Q: The target is a GNAT superfamily N-acetyltransferase from Actinomycetes, possibly a single domain of it: MKASTMPLREVPVDHHLARRAQRAYMEELHRRFGFAPGPLDAPEPGATYVVATAGIHPVAYGGIRPAVGHEDAIIEGAAEVKRMWVHPDWRGAGLGARVLSRLEELAAARGCAQMILDTNGALKEAISLYGRAGYQRIQRYNDNSEAELFFAKDLS

The starting design is a 65-residue minibinder: SKLDKELISVLKEHYLDFLEQLNSAYKKRGEYSKEEFIEKVKKIIKSFMESVIEVLEMYLKAKNQ

A model of the two together, with the target as the first chain:
């Protein structure tokens, strides 16, 4: 199966594919960086994931939610990208870009004018993906102490 | 077969996740009325059953390709 034709599914945050993908992601972060595993994402209004599957396995995912800034204040007209992961065996084939593009389409369909995100500087694969997808560095917009870099892209 | 072993491994993962969700609901039982707790457990069971059925459907689709 090629990454260019791999099925993409929109699923709720607590869907079994999203839960399995999150566990795989957290295990990779722990193995590579020593990050402690956190809780799985809980359902929240407007949050959704896009998951790529190979056979019965999730092999990539990313999520969006309504954007919030300092003190969880709503940032009107923006969607926030949350989690971006591609299984190591599927990297370098554009699968991450496919997931991100689908999240941008979902955000635009919801009437958002902008995508924003925060990320950790250690997540170099994700940072490279955002750069290639046309995201620009911006100033910190939230209180997330784990975030080191902030990006945005206009959805026009 | 390899896909069959993968199916069994995935089903075991779903079962363990289901048990974790039940344990979490039990630990938080004091936050719920009895009726609310039972409804939460029912939703966890239903979600688990639906997830098993869907994985089996995905397996059949993958095997037929």
């Amino acid at each position: 199966m090629k990454a260019s034709t791999m099925p993409l599914r929109e699923v709720p945050v607590d869907h079994h594919l999203a839960r399995r993908a999150q566990r795989a992601y957290m295990e990779e972060l722990h193995r590579r960086f020593g990050f402690a595993p956190g809780p799985l994402d809980a359902p929240e209004p407007g949050a959704t994931y896009v998951v790529a599957t190979a056979g019965i396995h999730p092999v990539a995912y990313g999520g969006i939610r309504p954007a919030v800034g300092h003190e969880d204040a709503i940032i009107e007209g923006a969607a926030e990208v949350k989690r971006m992961w591609v299984h190591p065996d599927w990297r370098g084939a554009g699968l991450g870009a496919r997931v991100l593009s689908r999240l941008e389409e979902l955000a635009a369909a919801r009437g958002c004018a902008q995508m924003i995100l925060d990320t950790n500087g250690a997540l170099k694969e994700a940072i490279s993906l955002y750069g290639r997808a046309g995201y620009q560095r911006i100033q910190r917009y939230n209180d997330n102490s784990e975030a080191e870099l902030f990006f945005a892209k206009d959805l026009s | 077969s390899k896909l069959d072993k993968e199916l069994i491994s995935v089903l075991k993962e779903h079962y363990l996740d289901f048990l974790e969700q039940l344990n979490s609901a039990y630990k938080k039982r004091g936050e719920y009325s009895k009726e609310e707790f039972i409804e939460k457990v029912k939703k966890i069971i239903k979600s688990f059953m639906e997830s098993v059925i869907e994985v089996l459907e995905m397996y059949l689709k993958a095997k037929n390709q």

How does it sit?

A: Every structure and outcome here is a computational prediction, and none comes from an assay. Two binder helices meet the target. On the first, Glu13, Asp17 and Glu20 form salt bridges with a target helix bearing Arg19, Arg20 and Arg23. The binder's Val10, His14 and Gln21 rest against that helix too, while Glu6 hydrogen-bonds to target His57. On the second, Ser51 and Glu54 meet target His16, and Met58 lies against target Leu17, Thr53 and Ile56.

Q: What do Met49Lys and Ser51Ala do together in the second helix?

A: The pair is predicted to be tolerated. Position 49 makes no lasting target contact with either side chain. Ala51 touches target His16 as serine does, so the hydroxyl seems dispensable. The starting design remains the baseline.

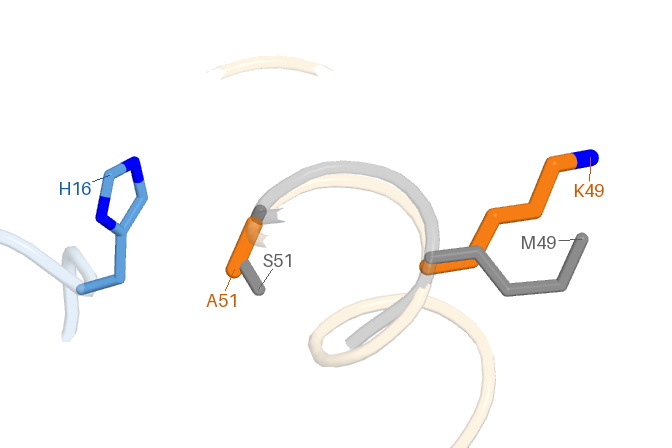
Ser51Ala and Met49Lys with target His16; old side chains are gray, new ones orange and target residues blue. In every panel, a dashed line is a polar contact in that particular model; only those that persist from model to model count as bonds in the text.

Q: And Val10Asp with Glu54Ser?

A: Predicted affinity falls sharply, and the mutant cannot be placed with confidence. In the baseline, Val10 sits against target Arg20 and Ile56, while Glu54 pairs with target Arg9 and hydrogen-bonds to His15 and His16. A charge beside isoleucine could hurt, as could a serine too short and neutral to hold Arg9, but their effects cannot be separated.

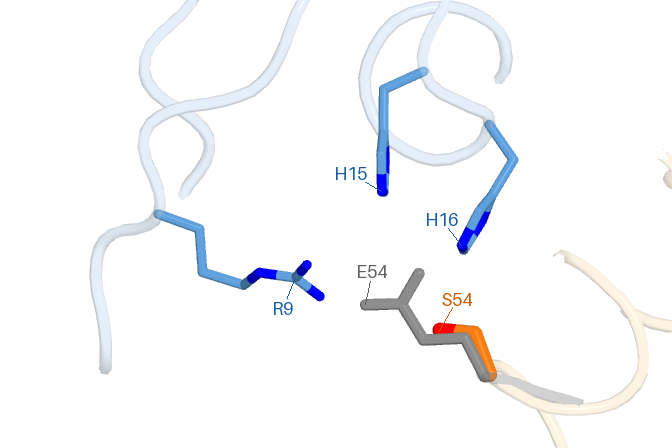
Glu54Ser, laid onto the baseline's pose, with target Arg9, His15 and His16.

Q: What about Glu6Arg and Leu7Gly, early in the first helix?

A: This mutant is expected to be a much weaker binder, and its position is uncertain. Arginine reverses the charge facing target His57. Leu7 only grazes target Ile56, but glycine may loosen the helix. Either mutation could be responsible.

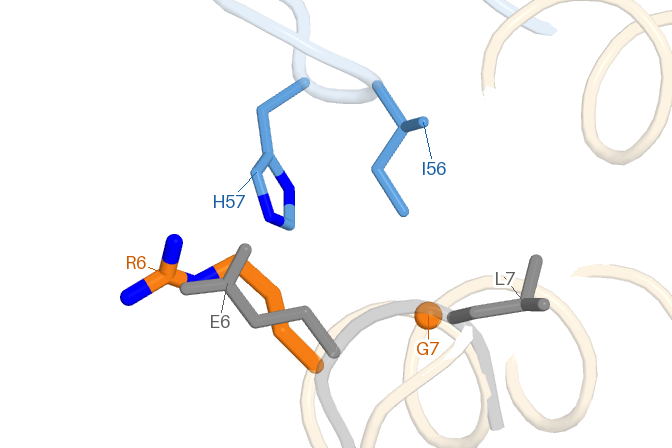
Glu6Arg and Leu7Gly, laid onto the baseline's pose, with target Ile56 and His57.

Q: What happens with Glu6Leu?

A: It is predicted to be severely damaging, and no reliable binding arrangement emerges. Leucine cannot reproduce the glutamate's hydrogen bond to target His57, which suggests that this bond helps position the binder.

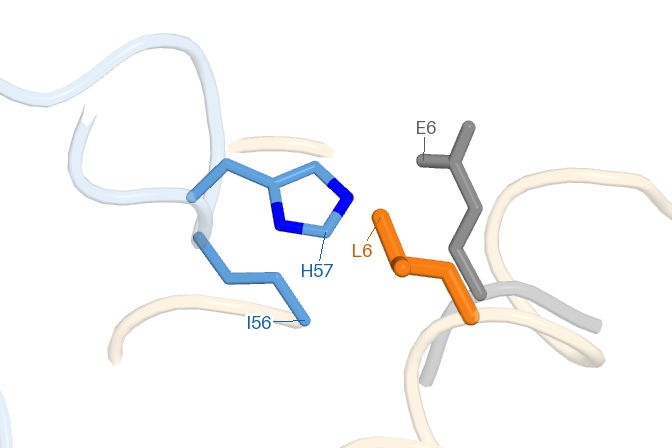
Glu6Leu with target Ile56 and His57.

Q: How does His14Glu fare, midway along that helix?

A: Predicted affinity rises. Histidine rests against target His16 and Arg20, whereas glutamate keeps touching Arg20 and forms salt bridges with Arg19 and Arg23. The binder's Glu13 loses Arg20 and its Gln21 loses Arg19, but an acid facing clustered arginines apparently outweighs that. This mutant becomes the baseline.

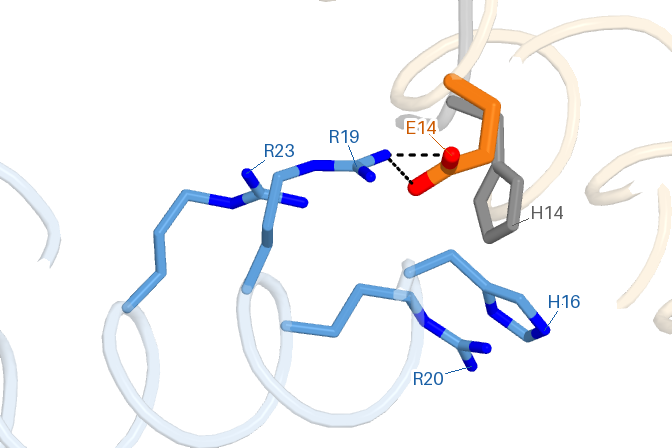
His14Glu with target His16, Arg19, Arg20 and Arg23.

Q: And shortening that residue, with Glu14Asp?

A: Predicted affinity holds steady. Aspartate pairs with target Arg20 and Arg23 instead of Arg19 and Arg23, and the binder's Glu13 also picks up Arg23. With several flexible partners available, charge seems to matter more than length. Glu14 stays.

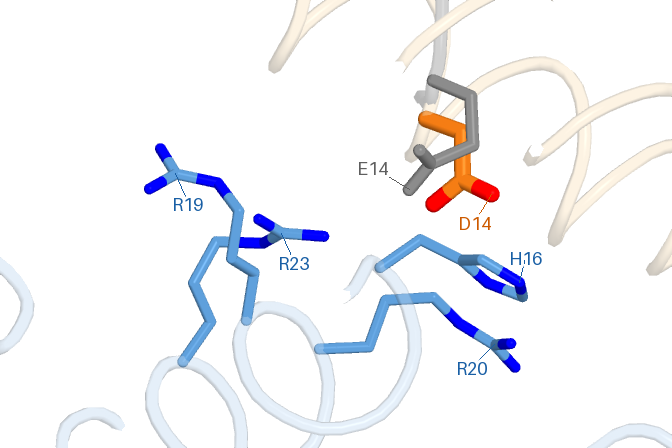
Glu14Asp with target His16, Arg19, Arg20 and Arg23.

Q: What does Ser9Lys do in the same helix?

A: It is predicted to be tolerated. Neither side chain engages the target consistently, so the added charge probably has little to act on. The baseline is unchanged.

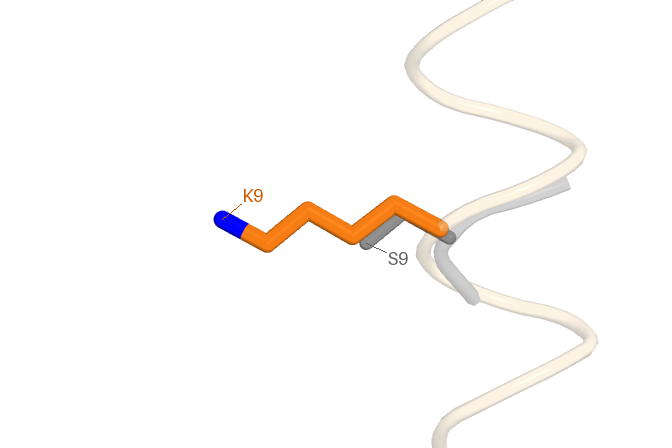
Ser9Lys, with no target residue near enough to be drawn.

Q: What about Ser47Gln in the second helix?

A: The mutation is predicted to be advantageous. Serine has no stable partner, while the longer glutamine hydrogen-bonds to Asp14 in a target loop. The binder's Lys43 also forms a salt bridge with that aspartate, and its Asp17 and Gln21 settle against target Arg23 and Arg19. Extending the interface to this loop plausibly explains the gain. Gln47 joins the baseline.

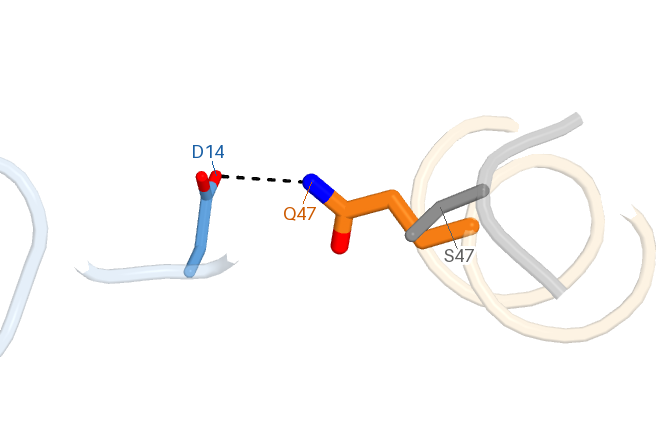
Ser47Gln with target Asp14.

Q: And Glu54Asp, further along?

A: This is expected to be a stronger binder. Aspartate keeps the salt bridge to target Arg9 and the hydrogen bond to His16, giving up the one to His15. The binder's Val55 now touches target His16 and its Ala62 touches Gly55, though the first helix loses some contact with the arginines. The shorter acid may let the second helix sit closer. Asp54 is carried forward.

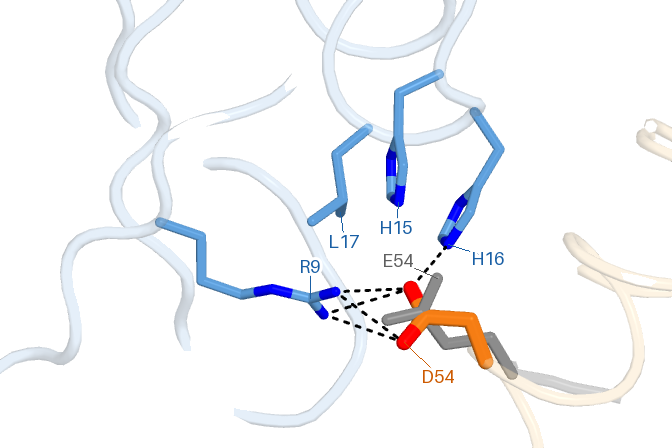
Glu54Asp with target Arg9, His15, His16 and Leu17.

Q: What comes of Gln21Glu together with Asp54Glu?

A: Predicted affinity falls. Position 21 has no persistent contact before or after. Glu54 regains the hydrogen bond to target His15, but it and Val55 both stop nestling against His16. This fits the preference for aspartate, although Glu21 may contribute. Neither mutation is kept.

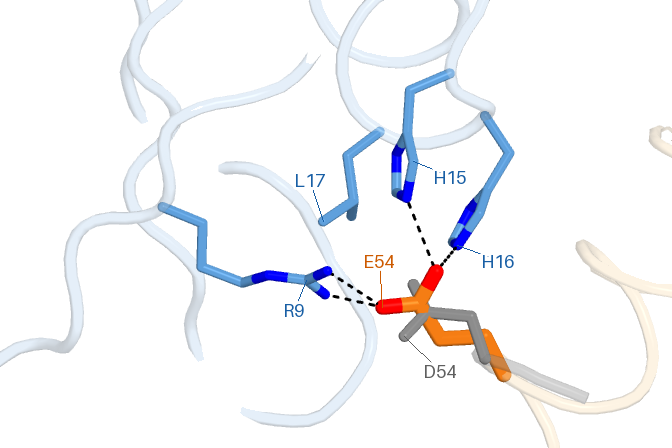
Asp54Glu with target Arg9, His15, His16 and Leu17.

Q: How about Leu60Glu, late in the second helix?

A: Predicted binding is about the same. Both residues stay clear of the target, which likely explains why trading a hydrophobic side chain for an acid matters so little. Leu60 remains.

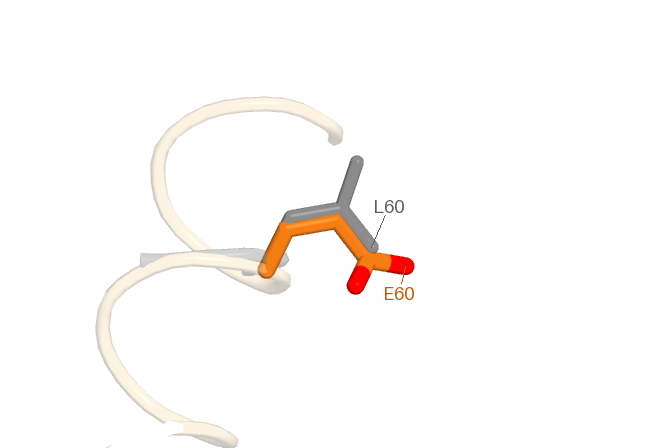
Leu60Glu, with no target residue within drawing range.

Q: What does Glu6Leu do on the present baseline?

A: It is predicted to be damaging, though less so than before. Leucine lies against target His57 without the hydrogen bond. The improved contacts elsewhere may now hold the binder in place, but nonpolar contact still seems a poor substitute. Glu6 stays.

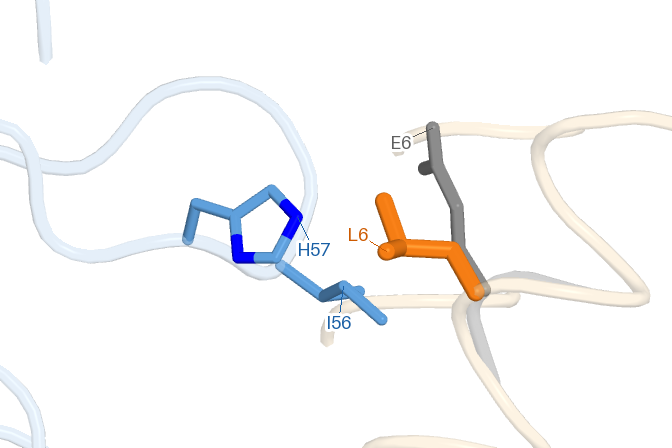
Glu6Leu with target Ile56 and His57.

Q: And Gln21Arg in the first helix?

A: It is predicted to be tolerated. Glutamine has no regular partner here, and arginine brings a positive charge close to target Arg19, while the binder's Val55 slips off His16. The contacts do not explain why this carries no apparent cost. The baseline stands.

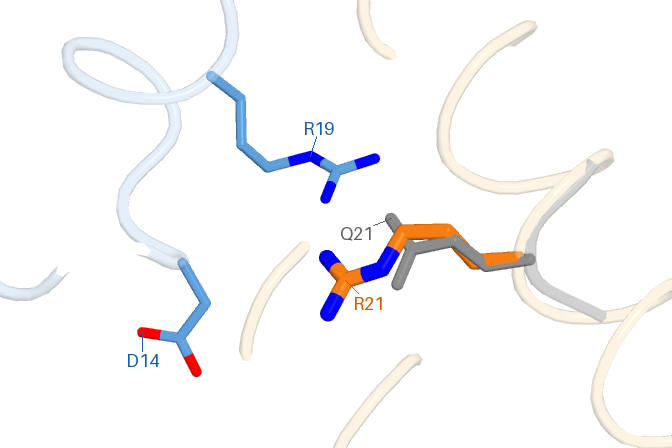
Gln21Arg with target Asp14 and Arg19.

Q: What about Ala62Val, near the binder's end?

A: Predicted affinity is essentially unchanged. Both side chains touch Gly55 in a target loop, so the extra bulk seems to fit without adding anything. Ala62 is retained.

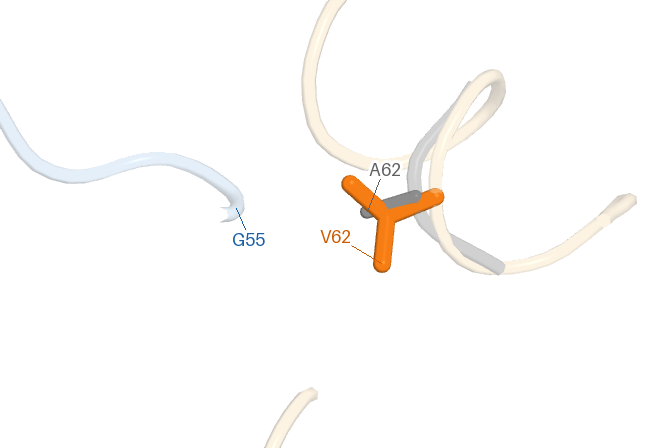
Ala62Val with target Gly55.

Q: How does Met58His fare in that helix?

A: It is predicted to be highly damaging. Methionine spans target Leu17, Thr53 and Ile56, whereas histidine reaches only Ile56. The binder's Val55 and Ala62 also lose their contacts, and gains at target Arg19 and Arg20 do not compensate. A rigid, polar ring probably fits this largely hydrophobic patch poorly. Met58 stays.

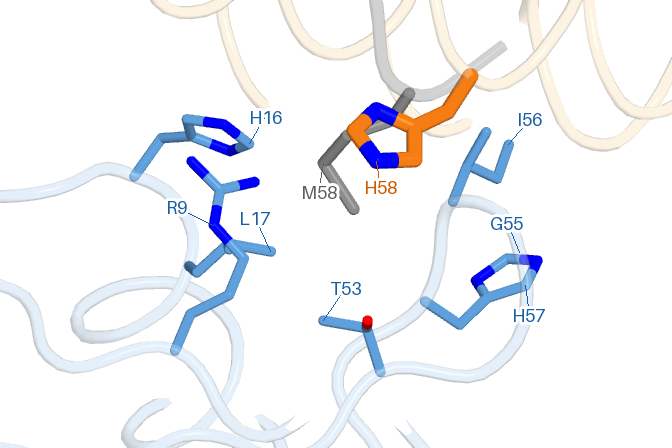
Met58His with target residues including Leu17, Thr53 and Ile56.

Q: And Gln21Arg combined with Lys43Tyr?

A: Predicted affinity rises. Lys43 has no dependable contact in this baseline, while tyrosine hydrogen-bonds to target Asp14, which Gln47 releases. Arg21 lies against target Arg19 despite their shared charge, and Val55 leaves His16. Since Gln21Arg alone is neutral, the gain points to Tyr43, either by itself or in concert with Arg21. Both are kept.

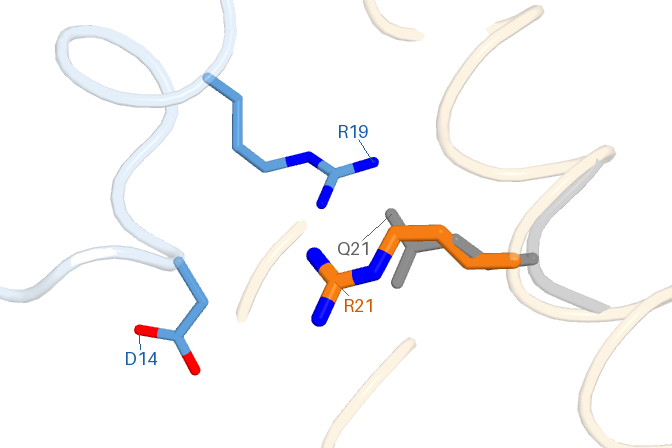
Gln21Arg with target Asp14 and Arg19.

Q: Which design is best overall?

A: That last mutant, carrying His14Glu, Gln21Arg, Lys43Tyr, Ser47Gln and Glu54Asp. It is expected to be a far stronger binder than the starting design, and its interface is modelled with confidence.

Its sequence is: SKLDKELISVLKEEYLDFLERLNSAYKKRGEYSKEEFIEKVKYIIKQFMESVIDVLEMYLKAKNQ

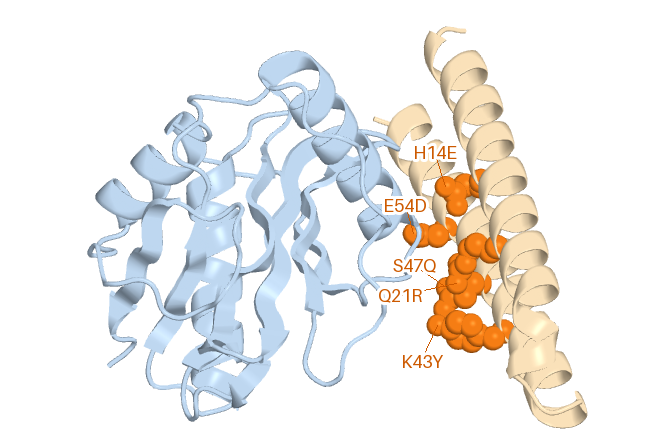
The whole final complex, with the target pale blue, the binder pale orange and side chains that differ from the start as orange spheres.

Q: What does this target want from a binder?

A: The predictions favor acids at binder positions 14 and 17, facing the target's arginine-rich helix, with either length serving at 14. They favor Glu6 hydrogen-bonding to target His57, and a short acid at 54 for target Arg9 and His16. Flexible, hydrophobic Met58 suits the patch of Leu17, Thr53 and Ile56, with Val10 also covering Ile56. A hydrogen-bond donor that reaches target Asp14, from position 43 or 47, appears to help.

They disfavor leucine at 6 and histidine at 58. The pairs Val10Asp with Glu54Ser, Glu6Arg with Leu7Gly, and Gln21Glu with Asp54Glu are also best avoided. The substitutions at 9, 49, 51, 60 and 62 make little predicted difference.